# Shaping a minibinder against an Idiomarina solute-binding protein

The target was a solute-binding protein family 3/N-terminal domain-containing protein from Idiomarina, possibly a single domain of it.

Target sequence: MMGTKLKVSSILFMLCASSWAFADQHDDIIWGVNVSPPFHIWQGEYEHEGFCDTLVDTFERELPALSQSTRKLPSRRITMLMRKNQHLCFPCLIKGSDYNKDFIFSDVTHAYPPHGVITTASNAQQLIKAFGEPLSFTALAQSNYRFAQPIERRYGELQPIVEDYLIPSDHFQEVSGEGAHMNLMAMIATGRIDYTLDYKMLMTYFQRTEGQTNPDFEPLVFIPIKENSDSVILGAVGCSNNQWGQHAINNMNRVIEQVKSDSDFRQSLDLWLGADRPRPEFNNRH

Starting minibinder, 63 residues: MYIIKANYKQLEDFLRIYGDELMPPSSGVTTPGPGEYYLELDEEEFKDLMEKSKLKYEYYLIK

A model of the two together, with the target as the first chain:
Amino acid sequence: MMGTKLKVSSILFMLCASSWAFADQHDDIIWGVNVSPPFHIWQGEYEHEGFCDTLVDTFERELPALSQSTRKLPSRRITMLMRKNQHLCFPCLIKGSDYNKDFIFSDVTHAYPPHGVITTASNAQQLIKAFGEPLSFTALAQSNYRFAQPIERRYGELQPIVEDYLIPSDHFQEVSGEGAHMNLMAMIATGRIDYTLDYKMLMTYFQRTEGQTNPDFEPLVFIPIKENSDSVILGAVGCSNNQWGQHAINNMNRVIEQVKSDSDFRQSLDLWLGADRPRPEFNNRH
Amino acid sequence: MYIIKANYKQLEDFLRIYGDELMPPSSGVTTPGPGEYYLELDEEEFKDLMEKSKLKYEYYLIK
Repeated sequence: MMGTKLKVSSILFMLCASSWAFADQHDDIIWGVNVSPPFHIWQGEYEHEGFCDTLVDTFERELPALSQSTRKLPSRRITMLMRKNQHLCFPCLIKGSDYNKDFIFSDVTHAYPPHGVITTASNAQQLIKAFGEPLSFTALAQSNYRFAQPIERRYGELQPIVEDYLIPSDHFQEVSGEGAHMNLMAMIATGRIDYTLDYKMLMTYFQRTEGQTNPDFEPLVFIPIKENSDSVILGAVGCSNNQWGQHAINNMNRVIEQVKSDSDFRQSLDLWLGADRPRPEFNNRH
Repeated sequence: MYIIKANYKQLEDFLRIYGDELMPPSSGVTTPGPGEYYLELDEEEFKDLMEKSKLKYEYYLIK
């Protein structure tokens, strides 16, 4: 026995792994994607029909001369790697967010409605009567209606309302675990809590999926709130803030008008964000 | 694997670094009740948090 020498197959495996790793790092665009329905949908009836799935597909079609690859990663890992200047892009980030200030962005690809109140259709009538139209979230948060949120949800400029009135109250609870958003929607639909504050697309995903499974679920509705009714949230691709990321962004911007007008992408946005979704003018050359 | 026991202020600091304002929450954050949280981190995430945070964390290493 020639002592501790590595087997030939082990040596070949090591060389192949090294070559494969370098090839991925040379791609012109590398997409970091996570499990986040309806952004990215990995299973079920709507597999690969998330609006960020279709956004990535559209860039692949519009930039066929570029090498493009995809890495499935937890959201925390994607943003950590991008901040470490690794070669990575993350589709469907909020452009202009303080959270995302370290990344470079494409031109705007789409827009979202901002946070609103998600409640039952029956509760909605009482809430609108009591708190106005558009709904005062500040007044609702001071009421005795039962609120819940996922632990990790944050509300940006609305966060002080939650901290001042809901967190210290006896009608605030937090939902944890994988599937927390869908469990929260089910809790509202069964009257175990009265409302949450979140994005309409999460309600829409519930209604088209798990919301179909139980006939005892009350219909859910989304109510815009006074505190952000004039706001729009701008979606764009973020990339690592380095020369590689700038090159990726420059290529994306070259086709951005074709991407924004792509019928498959627009159809996916209508499916999940609604046909009445915000459509701000995308003009950043000024 | 690291388990961090965090209060609300420490959770806010964690979410400032790793949170997502738009996408659904990731796994690995739980609560036994309001104001107390457990954060599950791998070694690379833990080291990165310790480099970026100005707060101190109580933690346990699970192998």

The site mixed charged and nonpolar surfaces. One target helix presented Arg76, Arg77, Arg83 and Lys84 around Met80, facing both binder helices. A long binder loop ran past target Phe39, Ile94 and Tyr99 and along the target loop from Ile151 to Arg154.

All structures and binding outcomes described here were computed, not measured. Each step mutated the working design, meaning the best binder so far, and was judged against it.

## 1. p.Leu11Pro/p.Tyr18Phe/p.Ser26Thr

This triple mutant came out far behind in the prediction and was dropped. Binder Tyr18 had rested against target Arg76 and Met80, binder Ser26 had hydrogen-bonded to target Arg76 and Glu152, and binder Leu11 had only grazed the surface. The variant could not be placed reliably. Proline tends to break helices, making it a suspect in the binder's first helix, but its effect was not isolated.

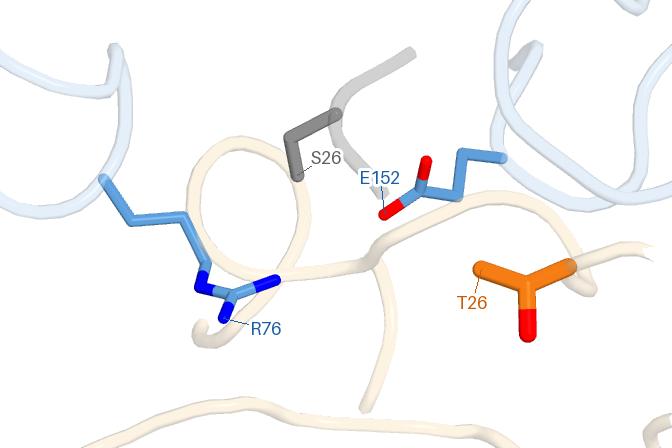
Binder p.Ser26Thr, with the variant laid onto the earlier pose, shows the old side chain in gray, the new in orange, and target Arg76 and Glu152 in blue. Only one of the repeated predictions is pictured each time, with dashes for its possible hydrogen bonds; only those that persist from model to model count as bonds in the text.

## 2. p.Thr31Arg

Predicted affinity hardly moved with p.Thr31Arg. The binder's threonine had lain against target Ile151, whereas arginine formed a salt bridge with target Glu174. Binder Val29 also left Ile151, so the new charge pair may merely have paid for lost packing. Thr31 stayed.

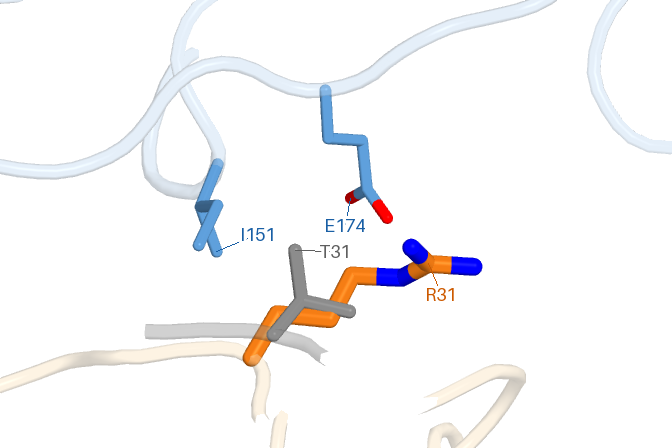
Binder p.Thr31Arg is shown with target Ile151 and Glu174.

## 3. p.Tyr18Trp

On its own, p.Tyr18Trp was predicted to be very harmful and was discarded. Tyrosine had fitted against target Arg76 and Met80, but with tryptophan no dependable binding arrangement emerged. The larger double ring plausibly exceeded the space there.

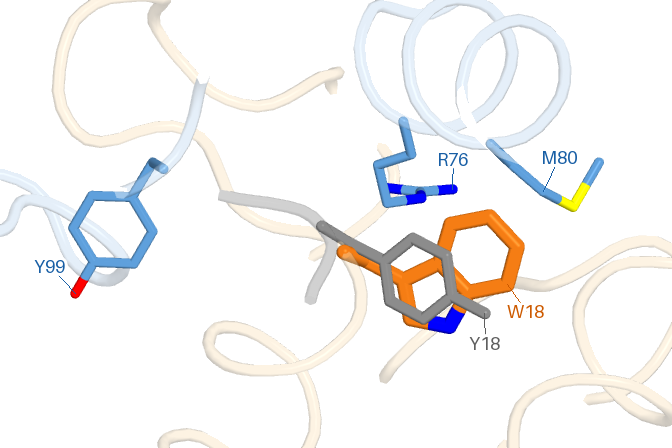
Binder p.Tyr18Trp appears beside target Arg76, Met80 and Tyr99.

## 4. p.Glu12Asn

Predicted affinity rose with p.Glu12Asn, which entered the working design. This glutamate in the binder's first helix had formed a salt bridge with target Arg154 but also sat near the negative target Glu163. Neutral asparagine hydrogen-bonded to Arg154, and binder Pro24 gained contact with target Arg153. Removing the repulsion probably outweighed losing the salt bridge.

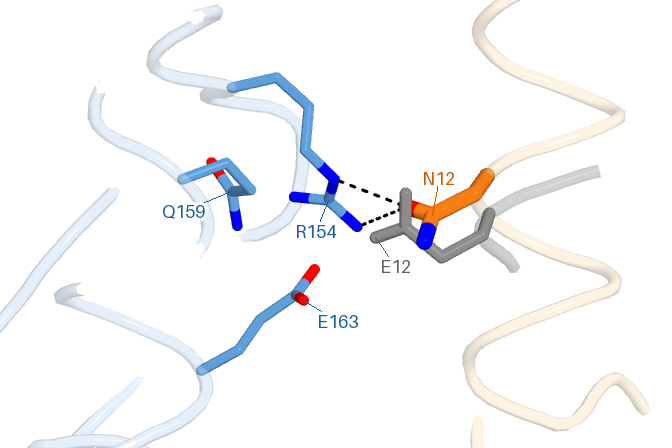
Binder p.Glu12Asn is drawn with target Arg154, Gln159 and Glu163.

## 5. p.Ser26Asn/p.Glu40Asp/p.Glu45Asp

Together these mutations gave a much poorer predicted binder, and none was kept. In the working design, the backbones of binder Ser26 and Glu40 had hydrogen-bonded to target Glu178 and Arg76 respectively, while binder Glu45 paired with Arg76 and touched target Met80. The variant had no trustworthy placement. A shorter acid at position 45 might have fallen short of Arg76, though any of the mutations could have been responsible.

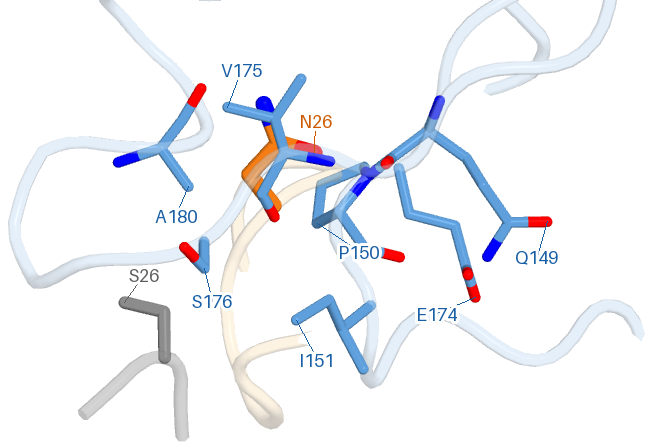
Binder p.Ser26Asn, with the variant superimposed on the earlier pose, is shown among target residues including Pro150, Ile151, Glu174 and Ser176.

## 6. p.Tyr8Glu/p.Glu21His

This pair was computed to be strongly unfavorable and was rejected. Binder Tyr8 had hydrogen-bonded to target Gln159 and Glu163 and leaned on target Ile167; glutamate merely brushed Ile167. In the binder loop, His21 kept Glu21's contact with target Tyr99 but lost the packing on target Ile94 and the hydrogen bond to target Ser97. Both patches suffered at once, so the cost could not be apportioned.

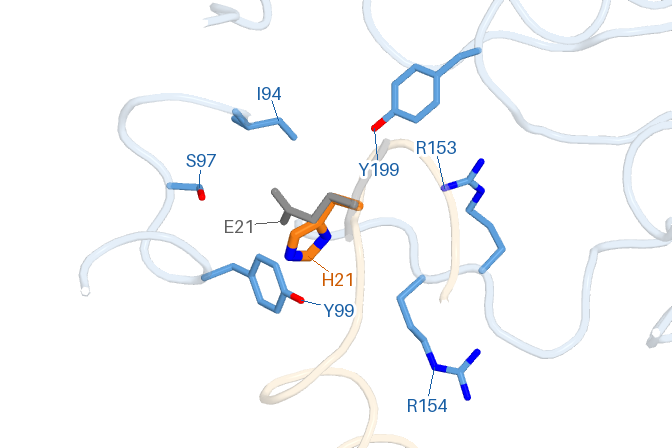
Binder p.Glu21His is shown with target Ile94, Ser97, Tyr99, Arg153, Arg154 and Tyr199.

## 7. p.Ser27Glu/p.Gly33Tyr

Predicted affinity fell with these loop mutations, and the working design stood. Binder Glu27 retained serine's backbone hydrogen bond to target Arg76 but pressed against target Glu178, whose backbone bond to binder Ser26 disappeared. Charge repulsion was a likely cause. Binder position 33 made no lasting contact in either form, although replacing its glycine could have altered the loop.

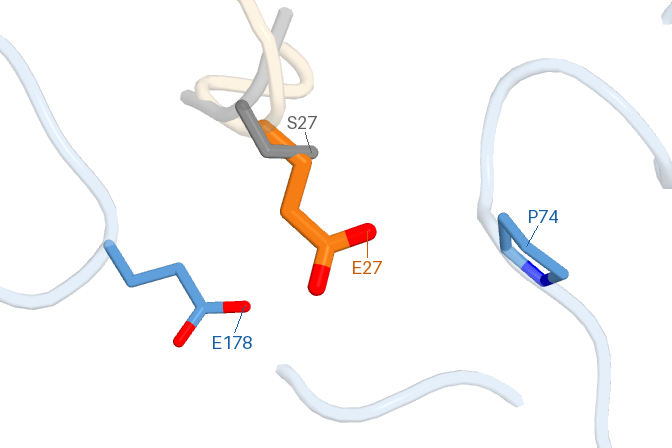
Binder p.Ser27Glu appears with target Pro74 and Glu178.

## 8. p.Tyr18Phe/p.Pro24Phe

The double phenylalanine variant came out ahead in the prediction and became the working design. Binder Phe18 lay against target Arg76 and Met80 as tyrosine had. Binder Pro24 had touched target Glu152, Arg153 and His181, whereas Phe24 reached target Ser36 and Phe39. The new aromatic packing offered a plausible explanation, but neither mutation was tested alone. Phe18 was evidently tolerable here, despite its presence in step 1.

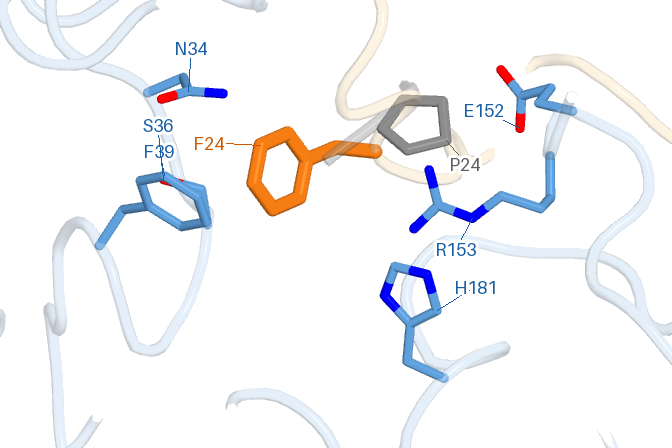
Binder p.Pro24Phe is drawn with target Asn34, Ser36, Phe39, Glu152, Arg153 and His181.

## 9. p.Glu21Asp

Shortening the acid through p.Glu21Asp was predicted to be harmless, though no improvement. Like glutamate, aspartate nestled against target Ile94, Ser97 and Tyr99 and hydrogen-bonded to Ser97. In this version of the binder loop, either length apparently sufficed. Glu21 was retained.

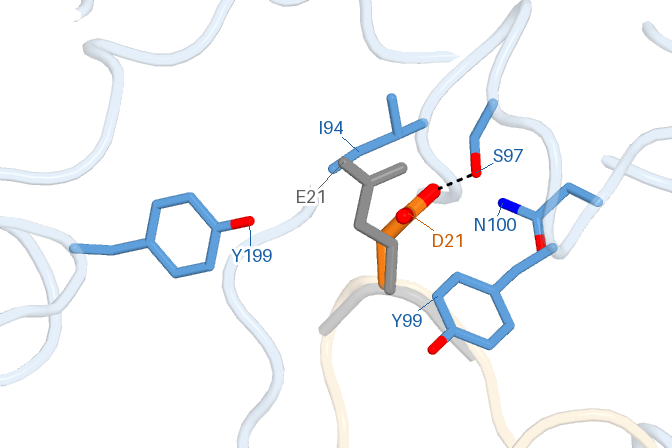
Binder p.Glu21Asp is shown with target Ile94, Ser97, Tyr99, Asn100 and Tyr199.

## 10. p.Gly28Ser

The p.Gly28Ser variant came out about level in the prediction and was not adopted. The binder's glycine had made no persistent contact, while serine hydrogen-bonded to target Arg76. Binder Ser26 also gained a backbone bond to target Gly177. Such bonds may add little when they replace bonds to water.

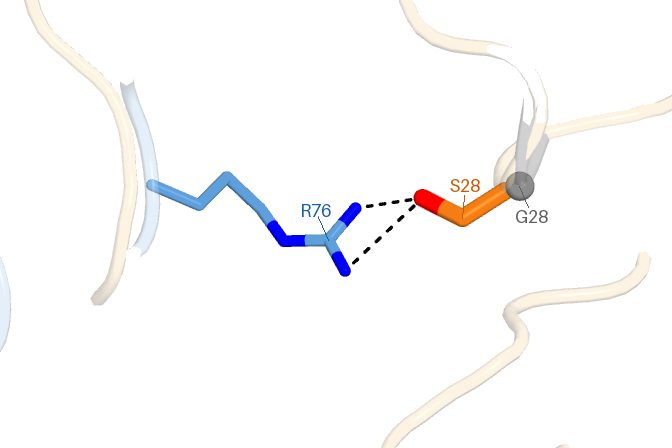
Binder p.Gly28Ser appears next to target Arg76.

## 11. p.Leu15Ile/p.Leu22Ser/p.Asp48Phe

This combination made a better predicted binder, and all three mutations were carried forward. Binder Ile15 kept leucine's contacts with target Glu152 and Arg154 and added target Tyr99. Binder Ser22 gave up leucine's packing against target Phe39, Ile94 and Tyr199 but preserved the backbone bond to target Arg153.

In the binder's second helix, Asp48 had touched target Met80, while Phe48 spread across Met80, Arg83 and Lys84. Arginine and lysine have long hydrocarbon stems that can support a ring. This step alone could not assign the credit.

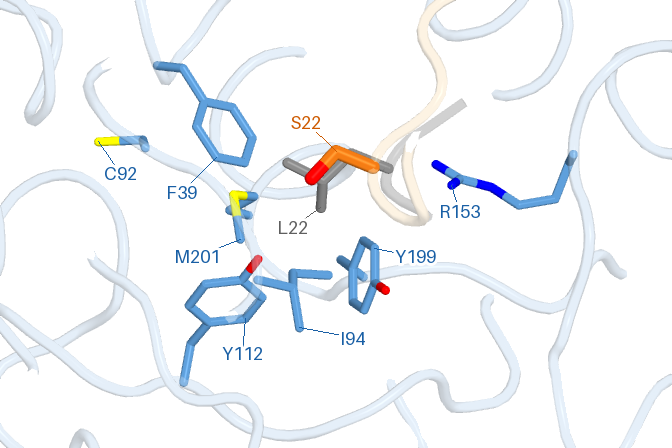
Binder p.Leu22Ser is shown among target residues including Phe39, Ile94, Arg153 and Tyr199.

## 12. p.Phe14Tyr

Predicted affinity fell steeply with p.Phe14Tyr, so phenylalanine stayed. Binder Phe14 had rested on target Arg76, and the tyrosine variant yielded no convincing complex. The added hydroxyl may have lacked room or a polar partner in the original arrangement.

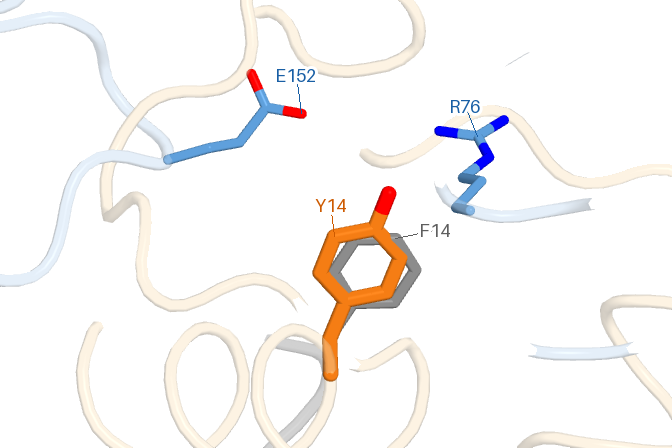
Binder p.Phe14Tyr, with the variant overlaid on the earlier pose, is drawn with target Arg76 and Glu152.

## 13. p.Glu21Asp/p.Met23Gly

These two mutations were computed to be roughly neutral together and were not kept. Binder Asp21 held on to target Ser97 and Tyr99 but lost glutamate's contacts with target Ile94 and Arg153. Binder Met23 had lain against target Glu152, while glycine only skimmed target Arg153 and His181. Binder Phe14 left target Arg76 as binder Glu45 gained packing there. The contacts did not clearly explain why the losses cost so little.

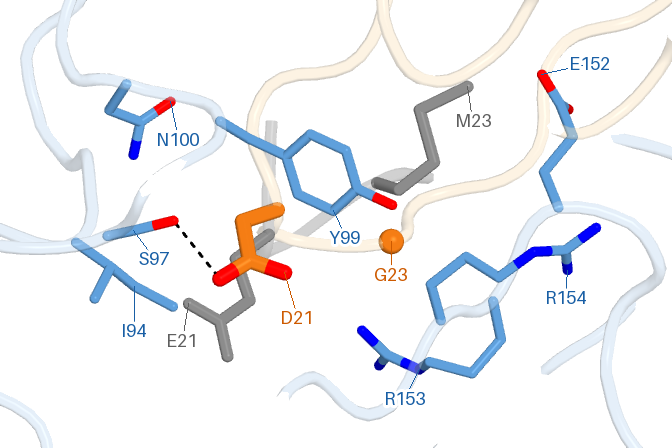
Binder p.Glu21Asp/p.Met23Gly appears with target residues including Ile94, Ser97, Tyr99, Glu152 and Arg153.

## 14. p.Glu21Asp

Tried alone on the current working design, p.Glu21Asp came out behind in the prediction and was set aside. Aspartate still touched target Ile94 and Tyr99 but lost the hydrogen bond to target Ser97, and binder Ser26 lost hydrogen bonds to target Arg76 and Glu152. The Ser97 bond had survived in steps 9 and 13, suggesting that the shorter acid served only when the surrounding sequence let it reach.

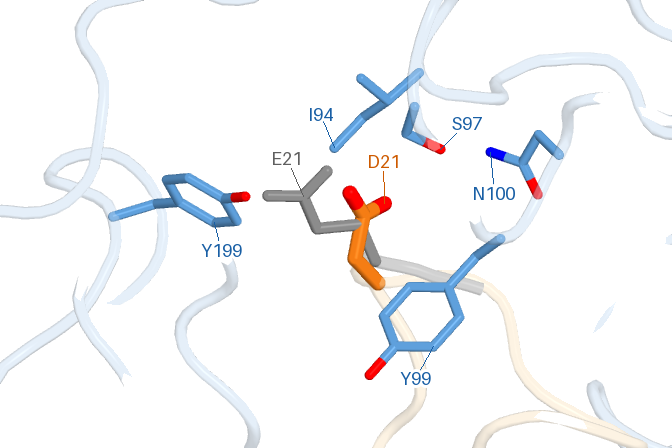
Binder p.Glu21Asp is drawn beside target Ile94, Ser97, Tyr99, Asn100 and Tyr199.

## 15. p.Phe14Tyr/p.Glu21Asp/p.Leu39Thr

This trio was predicted to be severely harmful and was discarded. The binder sat differently on the target. Its residue 14 moved from target Arg76 to Pro74 and Arg77, and its residue 21 left the target's Ser97 patch for Gly179 and His181. Binder Thr39 hydrogen-bonded to Arg77, where leucine had made no stable contact. Step 12 suggested that Tyr14 could have been enough to cause the loss.

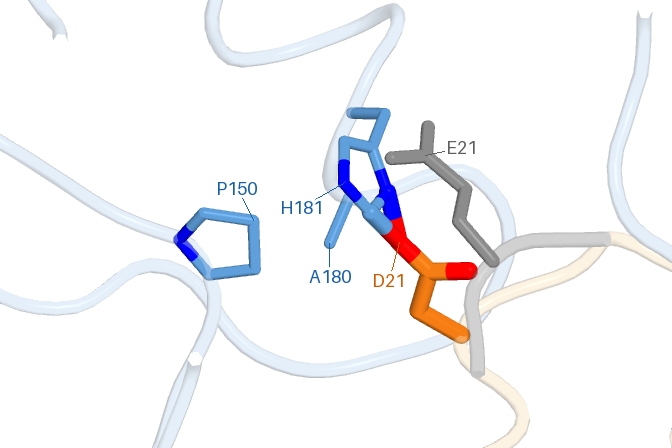
Binder p.Glu21Asp, with the old binder laid onto the new pose, is shown with target Pro150, Ala180 and His181.

## 16. p.Phe18Glu/p.Asp20Trp/p.Thr30Met

A far poorer predicted binder resulted from these mutations, and none was retained. Binder Phe18 had covered target Arg76 and Met80, binder Asp20 had hydrogen-bonded to target Ser75 and touched target Leu93, and binder Thr30 had made only glancing contact. None of the replacements engaged the target steadily, and binder Glu21 lost target Ser97, Tyr99 and Arg153. Removing the ring at position 18 was a plausible but unisolated cause.

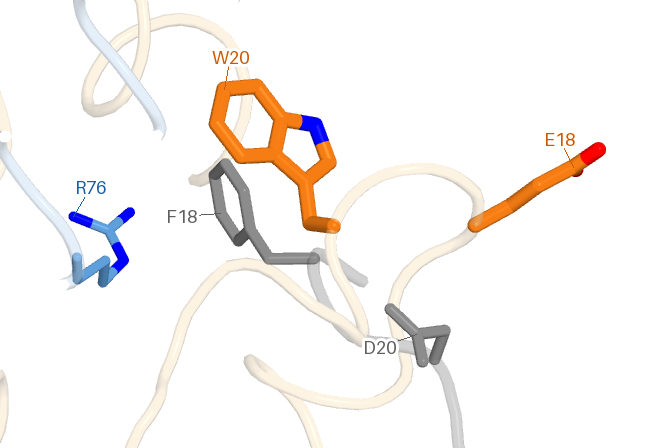
Binder p.Phe18Glu/p.Asp20Trp, with the old binder superimposed on the new pose, appears with target Arg76.

## 17. p.Phe48Asp

The reversion p.Phe48Asp was computed to be unfavorable, so Phe48 remained. Aspartate touched target Met80 and Lys84 and even formed a salt bridge with Lys84. However, the ring's contact with target Arg83 vanished, as did binder Glu44's salt bridge to Lys84. This isolated one mutation from step 11 and suggested that broad packing was worth more here than another acid.

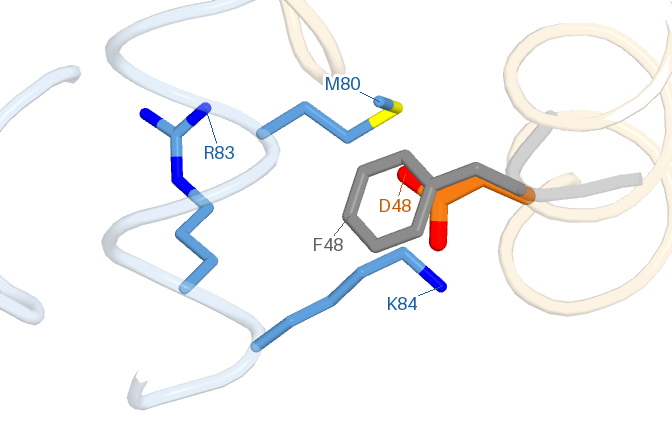
Binder p.Phe48Asp is shown with target Met80, Arg83 and Lys84.

## The resulting design and what the target wanted

The best design overall arose in step 11 and came out far ahead of the start in the prediction, with a confidently modelled interface. It carried p.Glu12Asn/p.Leu15Ile/p.Tyr18Phe/p.Leu22Ser/p.Pro24Phe/p.Asp48Phe.

Final sequence: MYIIKANYKQLNDFIRIFGDESMFPSSGVTTPGPGEYYLELDEEEFKFLMEKSKLKYEYYLIK

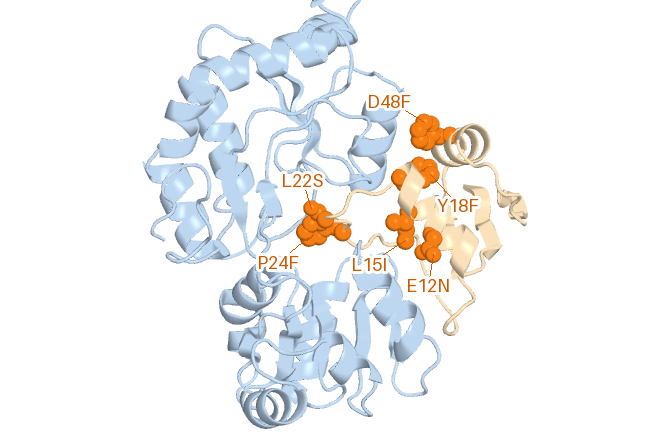
The whole final complex shows the target in pale blue and the binder in pale orange, with side chains that differ from the start as orange spheres.

The predictions favored phenylalanine at binder positions 14, 18 and 48, against the target helix bearing Arg76 and Met80, with binder Asp42, Glu44 and Glu45 pairing with that helix's positive charges. Near target Arg154 and Glu163, they preferred neutral asparagine to glutamate at binder position 12. Glutamate was the most dependable choice at binder position 21, reaching target Ile94, Ser97 and Tyr99.

Support for other positions came only from combined mutations: binder Tyr8 hydrogen-bonding to target Gln159 and Glu163, a nonpolar binder Ile15 by target Tyr99, and an aromatic binder Phe24 against target Phe39.

The predictions disfavored tyrosine at binder position 14, tryptophan at 18 and aspartate at 48. Less directly, they argued against proline in the binder's first helix and against acids placed beside target Glu163 or Glu178. An added hydrogen bond or salt bridge was not in itself enough to raise predicted affinity.